# Fitting a minibinder to a helical site on a DNA methyltransferase

The site posed a problem of mixed chemistry: nonpolar side chains on neighboring helices lay among acidic and basic groups. A binder had to cover the greasy surface while leaving those charges either paired or in water. The target was a class I SAM-dependent DNA methyltransferase from Gammaproteobacteria, and the binder a three-helix protein of 68 residues.

Target sequence, possibly a single domain: MRCSVDAYELVTNAIEIAKNDWDSQEQSWDYVCSPLLEHNSTQLLRNIYKQKINTNIKLVETLLLIENTINNIFIDKLQLDKTIIKAVLQSEITLLCNPNYRYKNIQDHTDLTNKYYTDITIDILSYIIGCMMGRYSLDREGLVYAHEGNKGFAELVAEDAYKTFPADNDGILPLMDDEWFDDDVTSRVKEFVRTVWGEEHLQENLEFIAESLCLYAIKPKKGESALDTIRRYLSTQFWKDHMKMYKKRPIYWLFSSGKEKAFECLVYLHRYNDATLARMRTEYVVPLLARYQANIDRLNEQVDGASGGEATRLKRERDSLSKKFNELRSFDDRLRHYADMRISIDLDDGVKVNYGKFGDLLADVKAITGNAPEII

Starting binder: MSKTEEEFQALKEFVEEARRAGVPAEDARTLLSIIEAVQEQSRRYPRHHSAAKRLLRRRQNIREALNQ

Folding the sequences together gives this model.
């Protein structure tokens, strides 16, 4: 009674697999949340990653079967020699969840798995930053505060849109080499992991995140804690990965004091306003200048009381901090100038035009706009 | 007509030529239903069309192989 294979259903299934694969990426218009948040039988990230690999293998095998089945239907119905059409190869299944397609220059199976582990770790950290910015929420699906026509951020907060994991108050996230501020971004990553995967495995999950980053994102560093590894990723590599993810049209903009990295922060473009630069100055840069000065003064007193190798070490630490202080003072002078002008952005002009309005306060202006920074 | 729509039309003509050349009408209808399903899904999901493009390209490869 039943007809042969339902051709429409085969095609629909193939396209649904490909659609869901792309919609698992933050860049998709239909992105809902990180796929690592899906219902899982375990709260151990290592096991969640293994389950994701096994699911991906099944998806690739299903799509491979569908594509070969459709080819065979054409061969049979057109009465062709079976050899005229080569079987579809696993590497030809164009899914991001398929490492054999995604990572063409890697042949070793272990290296493919390790690269995938790094990439999904980069993806979850980007989602966590998005939650801190209010772009995403554990209490809502999809984009929460991201476009014209959204409710104001304060209205969303009043509605408990950010209840499970509160968004940052001001949309300014420092990416620092240490815990210089009370609302530390790396501490918020730990809070996210605790909230989503629980307290019982928290330390093991943080260690797994750090391990996964060290496979392909950053080099391992002897004696470094999991949180310090995550901090180093956020302060040294996150921006590069964000630029790659958004194809040089970043949605979190990196303000940078310069090569000493005395102060760097991400600002969410949808939460930027003409008071953001003044707030950056008063809430972060001016207090940090005071903290650098206090630490330099303390180191000077310690140097006076020390001898030998300890004095040499303390002098080196003081000299390093003095370089950061001088850079930060220069950055603060420039920041004050632009804050006084109350720079505004118009999202209709696009990222390329707006990113160019801030002179050399922003990182990588030439790479994004095509022109060197224009100093006003 | 877009280049993608021209490609779908060429595939439908290819199947009709096969029917005229002796492929049973029932079999030709099956092949056309696959081509039309890919076309419909490509129109419905223009931003998610990588699988539709792969399916279309594989059908084009069959047509090209028979023209040699």
């Amino acid at each position: 009674m039943r007809c042969s294979v339902d051709a429409y259903e085969l095609v629909t299934n193939a396209i649904e697999i490909a659609k869901n694969d792309w919609d698992s990426q933050e860049q998709s218009w239909d992105y809902v949340c990180s796929p690592l948040l899906e219902h899982n039988s375990t709260q151990l990230l290592r096991n969640i990653y293994k389950q994701k690999i096994n699911t991906n293998i099944k998806l690739v095998e299903t799509l491979l079967l569908i594509e070969n089945t459709i080819n065979n239907i054409f061969i049979d119905k057109l009465q062709l020699d079976k050899t005229i059409i080569k079987a579809v190869l696993q590497s030809e299944i164009t899914l991001l969840c398929n490492p054999n397609y995604r990572y063409k220059n890697i042949q070793d199976h272990t290296d493919l798995t390790n690269k995938y582990y790094t990439d999904i770790t980069i993806d979850i950290l980007s989602y966590i930053i998005g939650c801190m910015m209010g772009r995403y929420s554990l209490d809502r699906e999809g984009l929460v505060y991201a476009h014209e026509g959204n409710k104001g951020f304060a209205e969303l907060v009043a509605e408990d849109a950010y209840k499970t994991f509160p968004a940052d108050n001001d949309g300014i996230l420092p990416l620092m080499d240490d815990e210089w501020f009370d609302d530390d971004v790396t501490s918020r990553v730990k809070e996210f992991v605790r909230t989503v995967w629980g307290e019982e495995h928290l330390q093991e999950n943080l260690e797994f995140i750090a391990e996964s980053l060290c496979l392909y994102a950053i080099k391992p560093k002897k004696g470094e804690s999991a949180l310090d590894t995550i901090r180093r990723y956020l302060s040294t590599q996150f921006w590069k990965d964000h630029m790659k993810m958004y194809k040089k049209r970043p949605i979190y903009w990196l303000f940078s004091s310069g090569k000493e990295k005395a102060f760097e922060c991400l600002v969410y473009l949808h939460r930027y306003n003409d008071a953001t630069l003044a707030r950056m100055r008063t809430e972060y840069v001016v207090p940090l200048l005071a903290r650098y000065q206090a630490n330099i003064d303390r180191l000077n007193e310690q140097v006076d009381g020390a001898s030998g190798g300890e004095a040499t070490r303390l002098k080196r630490e003081r000299d390093s901090l003095s370089k950061k202080f001088n850079e930060l003072r220069s950055f603060d002078d420039r920041l004050r100038h632009y804050a006084d002008m109350r720079i505004s952005i118009d999202l209709d002009d696009g990222v390329k035009v707006n990113y160019g309005k801030f002179g050399d306060l922003l990182a990588d202006v030439k790479a994004i706009t095509g022109n060197a920074p224009e100093i006003i | 007509m877009s280049k993608t729509e021209e490609e779908f039309q060429a595939l439908k003509e290819f199947v009709e030529e096969a029917r005229r050349a002796g492929v049973p009408a029932e079999d030709a209808r099956t092949l056309l239903s696959i081509i039309e399903a890919v076309q419909e899904q490509s129109r419905r999901y223009p931003r998610h069309h990588s699988a539709a493009k792969r399916l279309l390209r594989r059908r084009q490869n069959i047509r090209e192989a028979l023209n040699q």

All structures and outcomes here were predicted by computer, and none came from experiment. Each round edited the incumbent, the best design up to that point.

## Round 1: A65L

The predicted effect of A65L, near the end of binder helix 3, was positive, and the edit was kept. Alanine had rested against target Ile84, whereas leucine only grazed Ile84 and Ile85. A larger nonpolar group plausibly suited these isoleucines, though such light contact explained little.

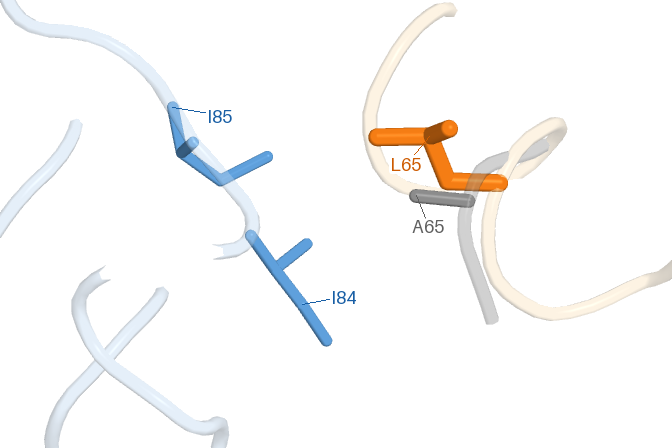
A65L, with the old side chain gray, the new one orange, and target Ile84 and Ile85 blue. Throughout, dashed lines are the polar contacts of just the one model drawn; the text follows the consensus of the predictions, so the two can differ.

## Round 2: A51K

A51K, early in helix 3, was predicted to be harmful and was dropped. Alanine had sat against target Ile15; lysine instead met target Ala18 and hydrogen-bonded to the Thr94 backbone. Binder Gln41 lost its hydrogen bond to target Tyr8, so accommodating the long side chain may have cost more than it returned.

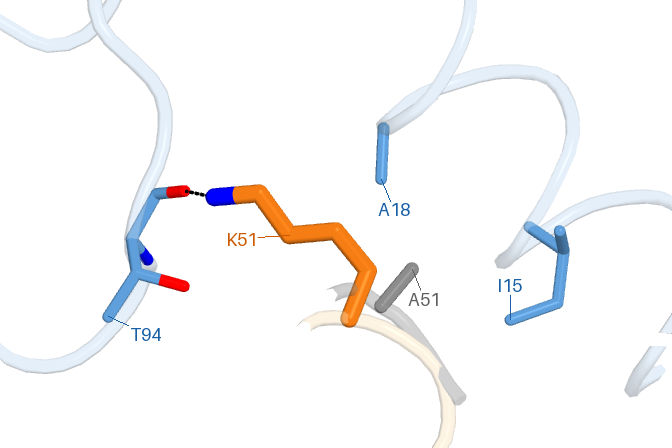
A51K beside target Ile15, Ala18 and Thr94.

## Round 3: G22S/L66K

G22S/L66K was predicted to be harmless but brought no gain, so the incumbent stayed. In the binder's first loop, Ser22 brushed target Gln79, where glycine had lacked a partner. On helix 3, Lys66 lay against target Leu80 as leucine had, perhaps because lysine's hydrocarbon stem could stand in for a nonpolar side chain.

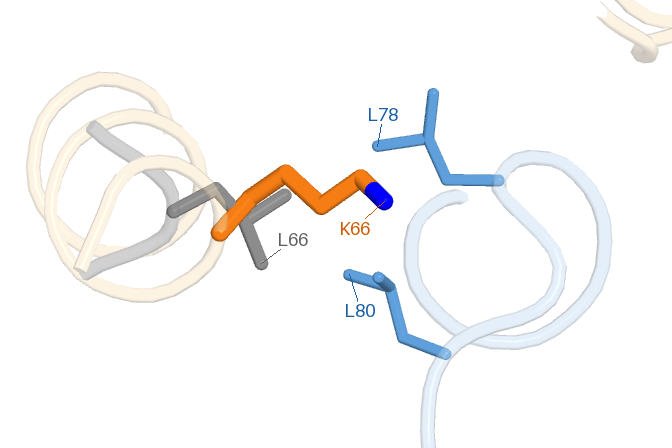
L66K with target Leu78 and Leu80.

## Round 4: R47V

R47V, in the loop before helix 3, had a negative predicted effect and was discarded. Arginine had lain against target Trp29, while valine made no lasting contact, probably for lack of reach.

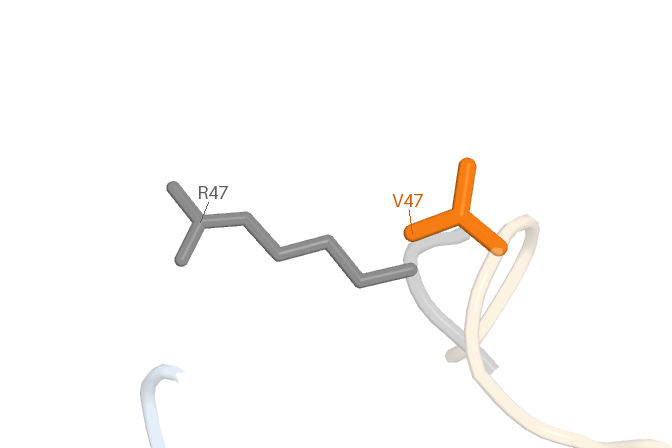
R47V, with the old binder laid onto the new pose.

## Round 5: D27E

For D27E, on helix 2, the predicted effect was negative, and aspartate remained. Both acids formed a salt bridge with target Lys77, and binder Arg54 even gained a hydrogen bond to the backbone of target Thr94. The contacts did not explain the decline.

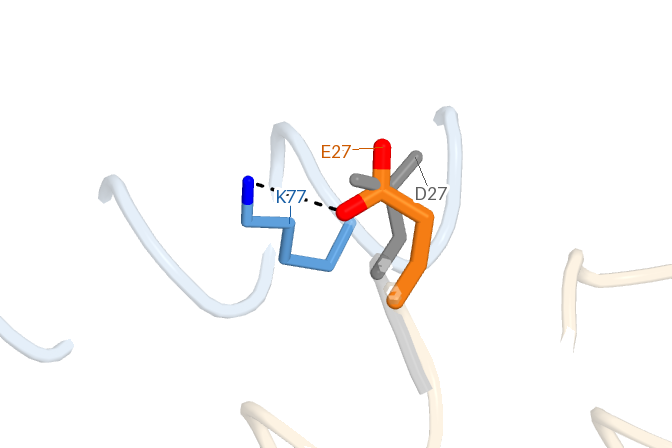
D27E next to target Lys77.

## Round 6: H49R

H49R, at the start of helix 3, was predicted to be helpful and entered the incumbent. Neither side chain touched the target consistently, which suggested an indirect benefit. Binder Arg47 gained a salt bridge with target Asp30, and binder Arg59 a hydrogen bond to the backbone of target Glu67.

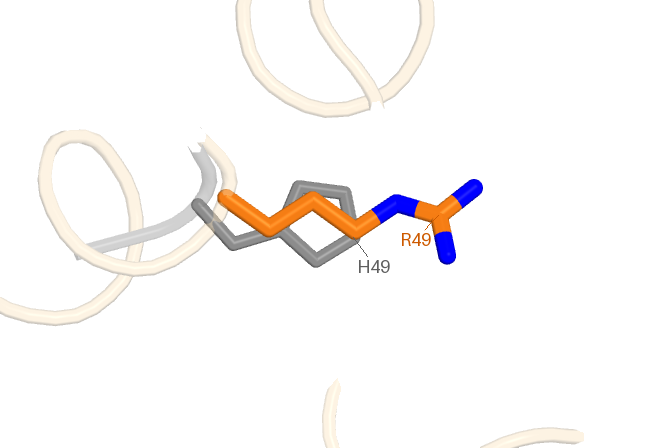
H49R, with no target residue near enough to draw.

## Round 7: Q41Y/H48N

Q41Y/H48N had a strongly negative predicted effect and was rejected. On helix 2, Tyr41 kept glutamine's contact with target Ile15 and added Lys19. In the binder loop, His48 had touched target Lys19 and hydrogen-bonded to Asp23; asparagine met only Trp22. Binder Arg59 also lost its salt bridge and hydrogen bond to target Glu67. These polar losses may have mattered, but neither edit could be blamed alone.

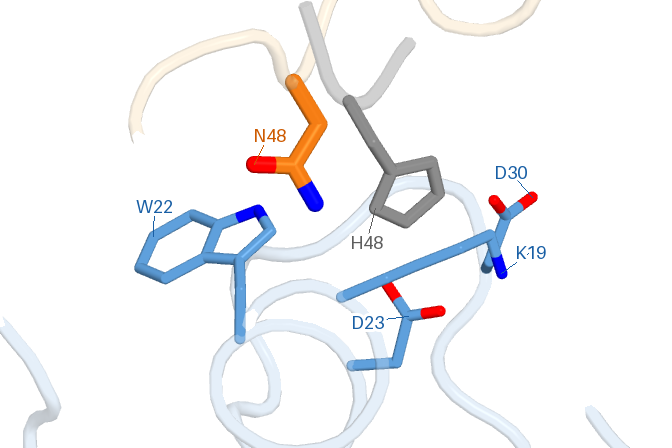
H48N among target Lys19, Trp22, Asp23 and Asp30.

## Round 8: A18R/H48N

A18R/H48N was predicted to be harmful, leaving the incumbent in place. On binder helix 1, Arg18 hydrogen-bonded to the backbone of target Leu78, a residue that alanine had scarcely reached. Binder Asn48 settled against target Ile15, giving up histidine's contacts with Lys19 and Asp23, and binder Tyr45 also left Lys19. The new bond apparently did not compensate for the loop's losses.

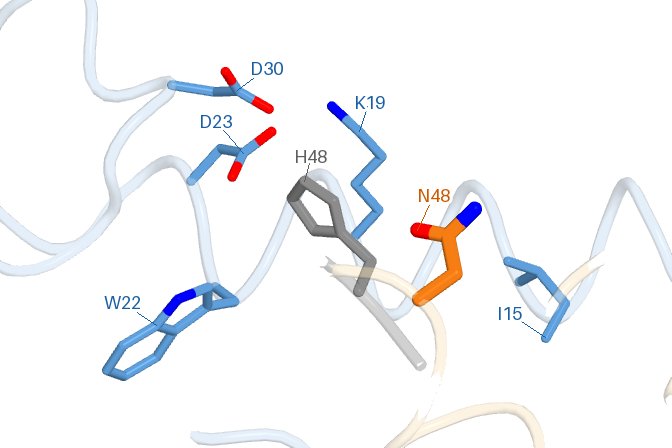
H48N with target Ile15, Lys19, Trp22, Asp23 and Asp30.

## Round 9: I35A/Y45Q

The predicted effect of I35A/Y45Q was sharply negative, and neither edit was kept. Shortening Ile35 on helix 2 removed its contact with target Phe74, and binder Ile34 parted from target Ala7. In the loop, Gln45 still touched target Lys19, as tyrosine had. Lost nonpolar packing was a plausible cause, although the edits were never separated.

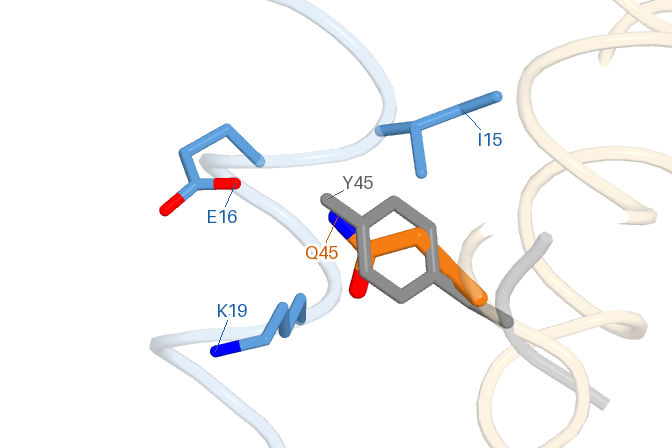
Y45Q near target Ile15, Glu16 and Lys19.

## Round 10: A37G

A37G, on helix 2, was predicted to be harmful and was set aside. Alanine's methyl had nestled against target Tyr8 and Val11, whereas glycine merely skimmed Cys3 and Val11. Binder Arg59 again lost its bonds to target Glu67. Glycine probably sacrificed both packing and helix stability.

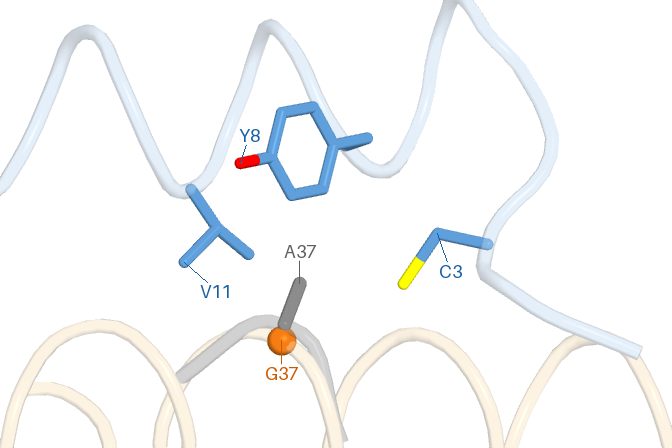
A37G facing target Cys3, Tyr8 and Val11.

## Round 11: R47Y

The loop edit R47Y was predicted to be very harmful, so arginine stayed. It had combined contact with target Trp29 and a salt bridge to Asp30, and tyrosine held neither. Together with the valine result, this suggested a need for a long, cationic side chain that bulk alone could not meet.

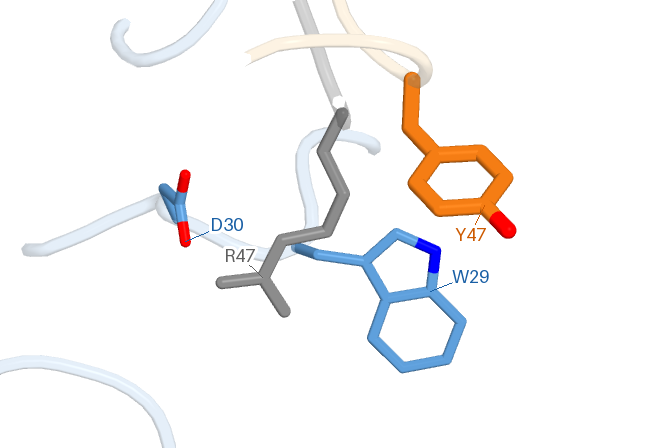
R47Y with target Trp29 and Asp30.

## Round 12: V38Y

V38Y, on helix 2, had a large negative predicted effect and was not retained. Tyrosine preserved valine's contact with target Val11 and added Ile70. No lost contact accounted for the result; the large, polar-tipped ring may have crowded a space suited to a compact nonpolar group.

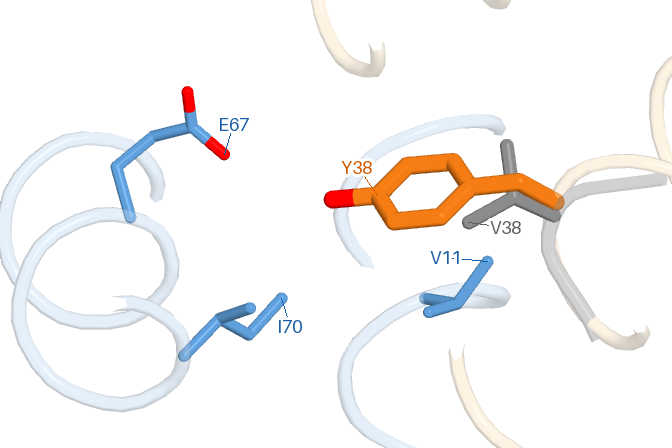
V38Y among target Val11, Glu67 and Ile70.

## Round 13: A51G/R59D

Predicted to be severely harmful, the helix 3 pair A51G/R59D was discarded. Position 51 touched the target only lightly, before and after. Binder Arg59, however, had bonded to target Glu67 and Asn71 and lain across Ile70 and Phe74; aspartate retained only Phe74. Binder Arg58 lost its salt bridge to Glu67, although Arg57 gained one. Repulsion between acids was a reasonable explanation, but glycine could also have loosened the helix.

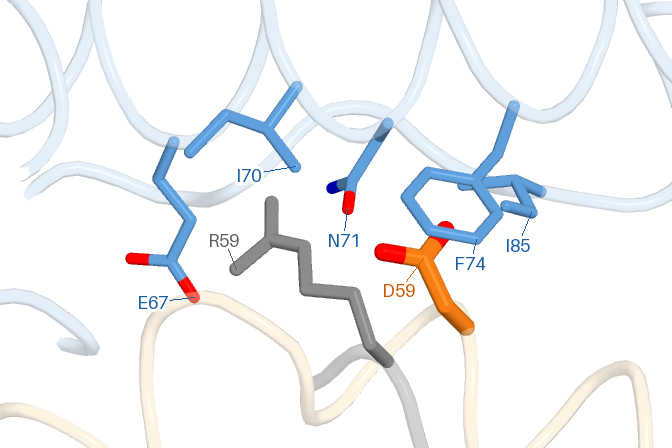
R59D with target Glu67, Ile70, Asn71, Phe74 and Ile85.

## Round 14: H48N/R58I

H48N/R58I had a positive predicted effect and became the incumbent. Binder Asn48 preserved histidine's hydrogen bond to target Asp23, added one to the Lys19 backbone, and touched Trp22. On helix 3, Ile58 leaned on target Glu67, surrendering arginine's salt bridge there and its contacts with Val88 and Glu92.

The pose shifted: binder Glu40 hydrogen-bonded to target Tyr8 and binder Arg49 reached target Trp22, while binder Arg47 lost its salt bridge. Since H48N had featured in two unfavorable pairs, the gain seemed to depend on context, though R58I was never tested alone.

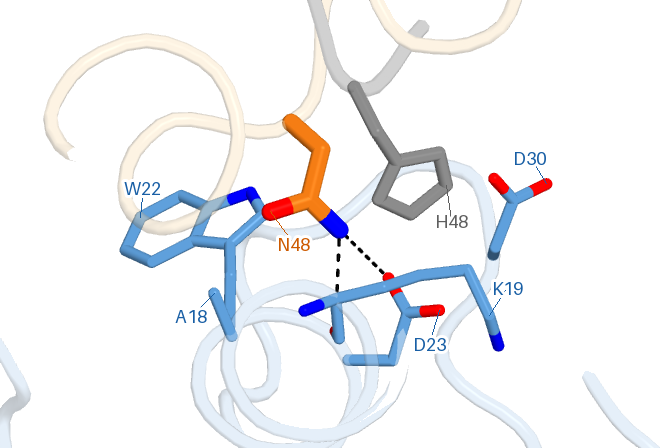
H48N beside target Ala18, Lys19, Trp22, Asp23 and Asp30.

## Round 15: R49S

R49S was predicted to be highly harmful, and the incumbent stood. Serine still touched target Trp22 and removed a like-charge pairing with target Lys247. However, binder Arg47 left target Trp29, and binder Asn48 lost its hold on target Lys19. As in round 6, arginine here appeared to help position the adjoining loop.

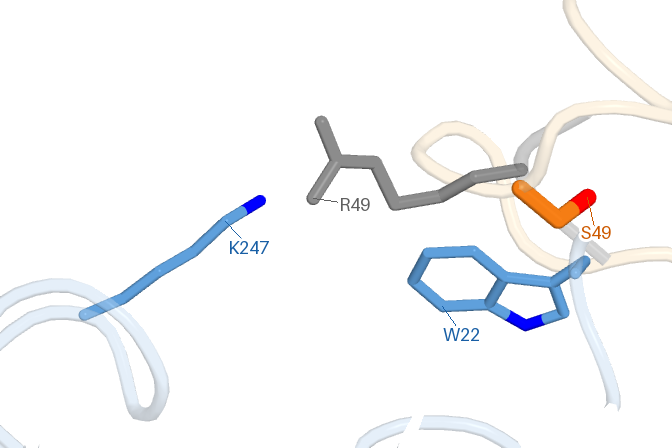
R49S with target Trp22 and Lys247.

## What the target wanted

The best design came from round 14 and carried H48N/H49R/R58I/A65L. It was predicted to be far better than the start, with a confidently modelled interface.

Final binder: MSKTEEEFQALKEFVEEARRAGVPAEDARTLLSIIEAVQEQSRRYPRNRSAAKRLLRIRQNIRELLNQ

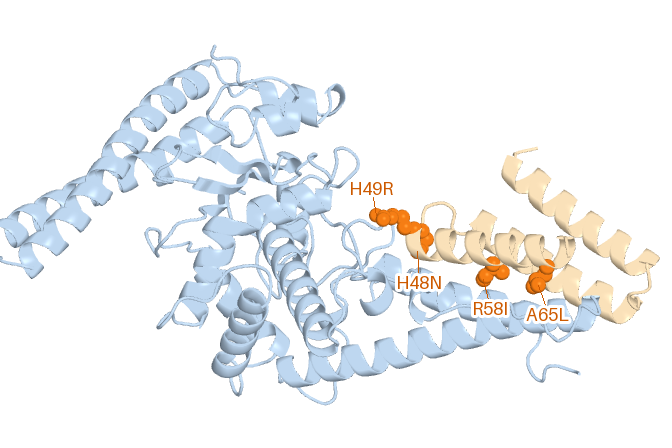
The final complex, with the target pale blue, the binder pale orange, and side chains changed from the start as orange spheres.

The predictions favored a closely fitted nonpolar face on binder helix 2, with Leu31, Ile34 and Ile35 against target Phe74, and compact Ala37 and Val38 against target Val11. Acids flanked this face: Asp27 paired with target Lys77, and Glu40 with target Tyr8. Around the second loop, the preference was for arginines at binder positions 47 and 49, with a hydrogen-bonding side chain at 48 addressing target Asp23.

In the final pose, binder Leu65 covered target Phe74, Ile75 and Leu80, while binder Arg54 supplied the salt bridge to target Glu67 that Arg58 and Arg59 had once provided.

The predictions disfavored glutamate at binder position 27, glycine at 37, tyrosine at 38, valine or tyrosine at 47, serine at 49 and lysine at 51. Evidence against trimming Ile35 or placing an acid at 59 came only from paired edits.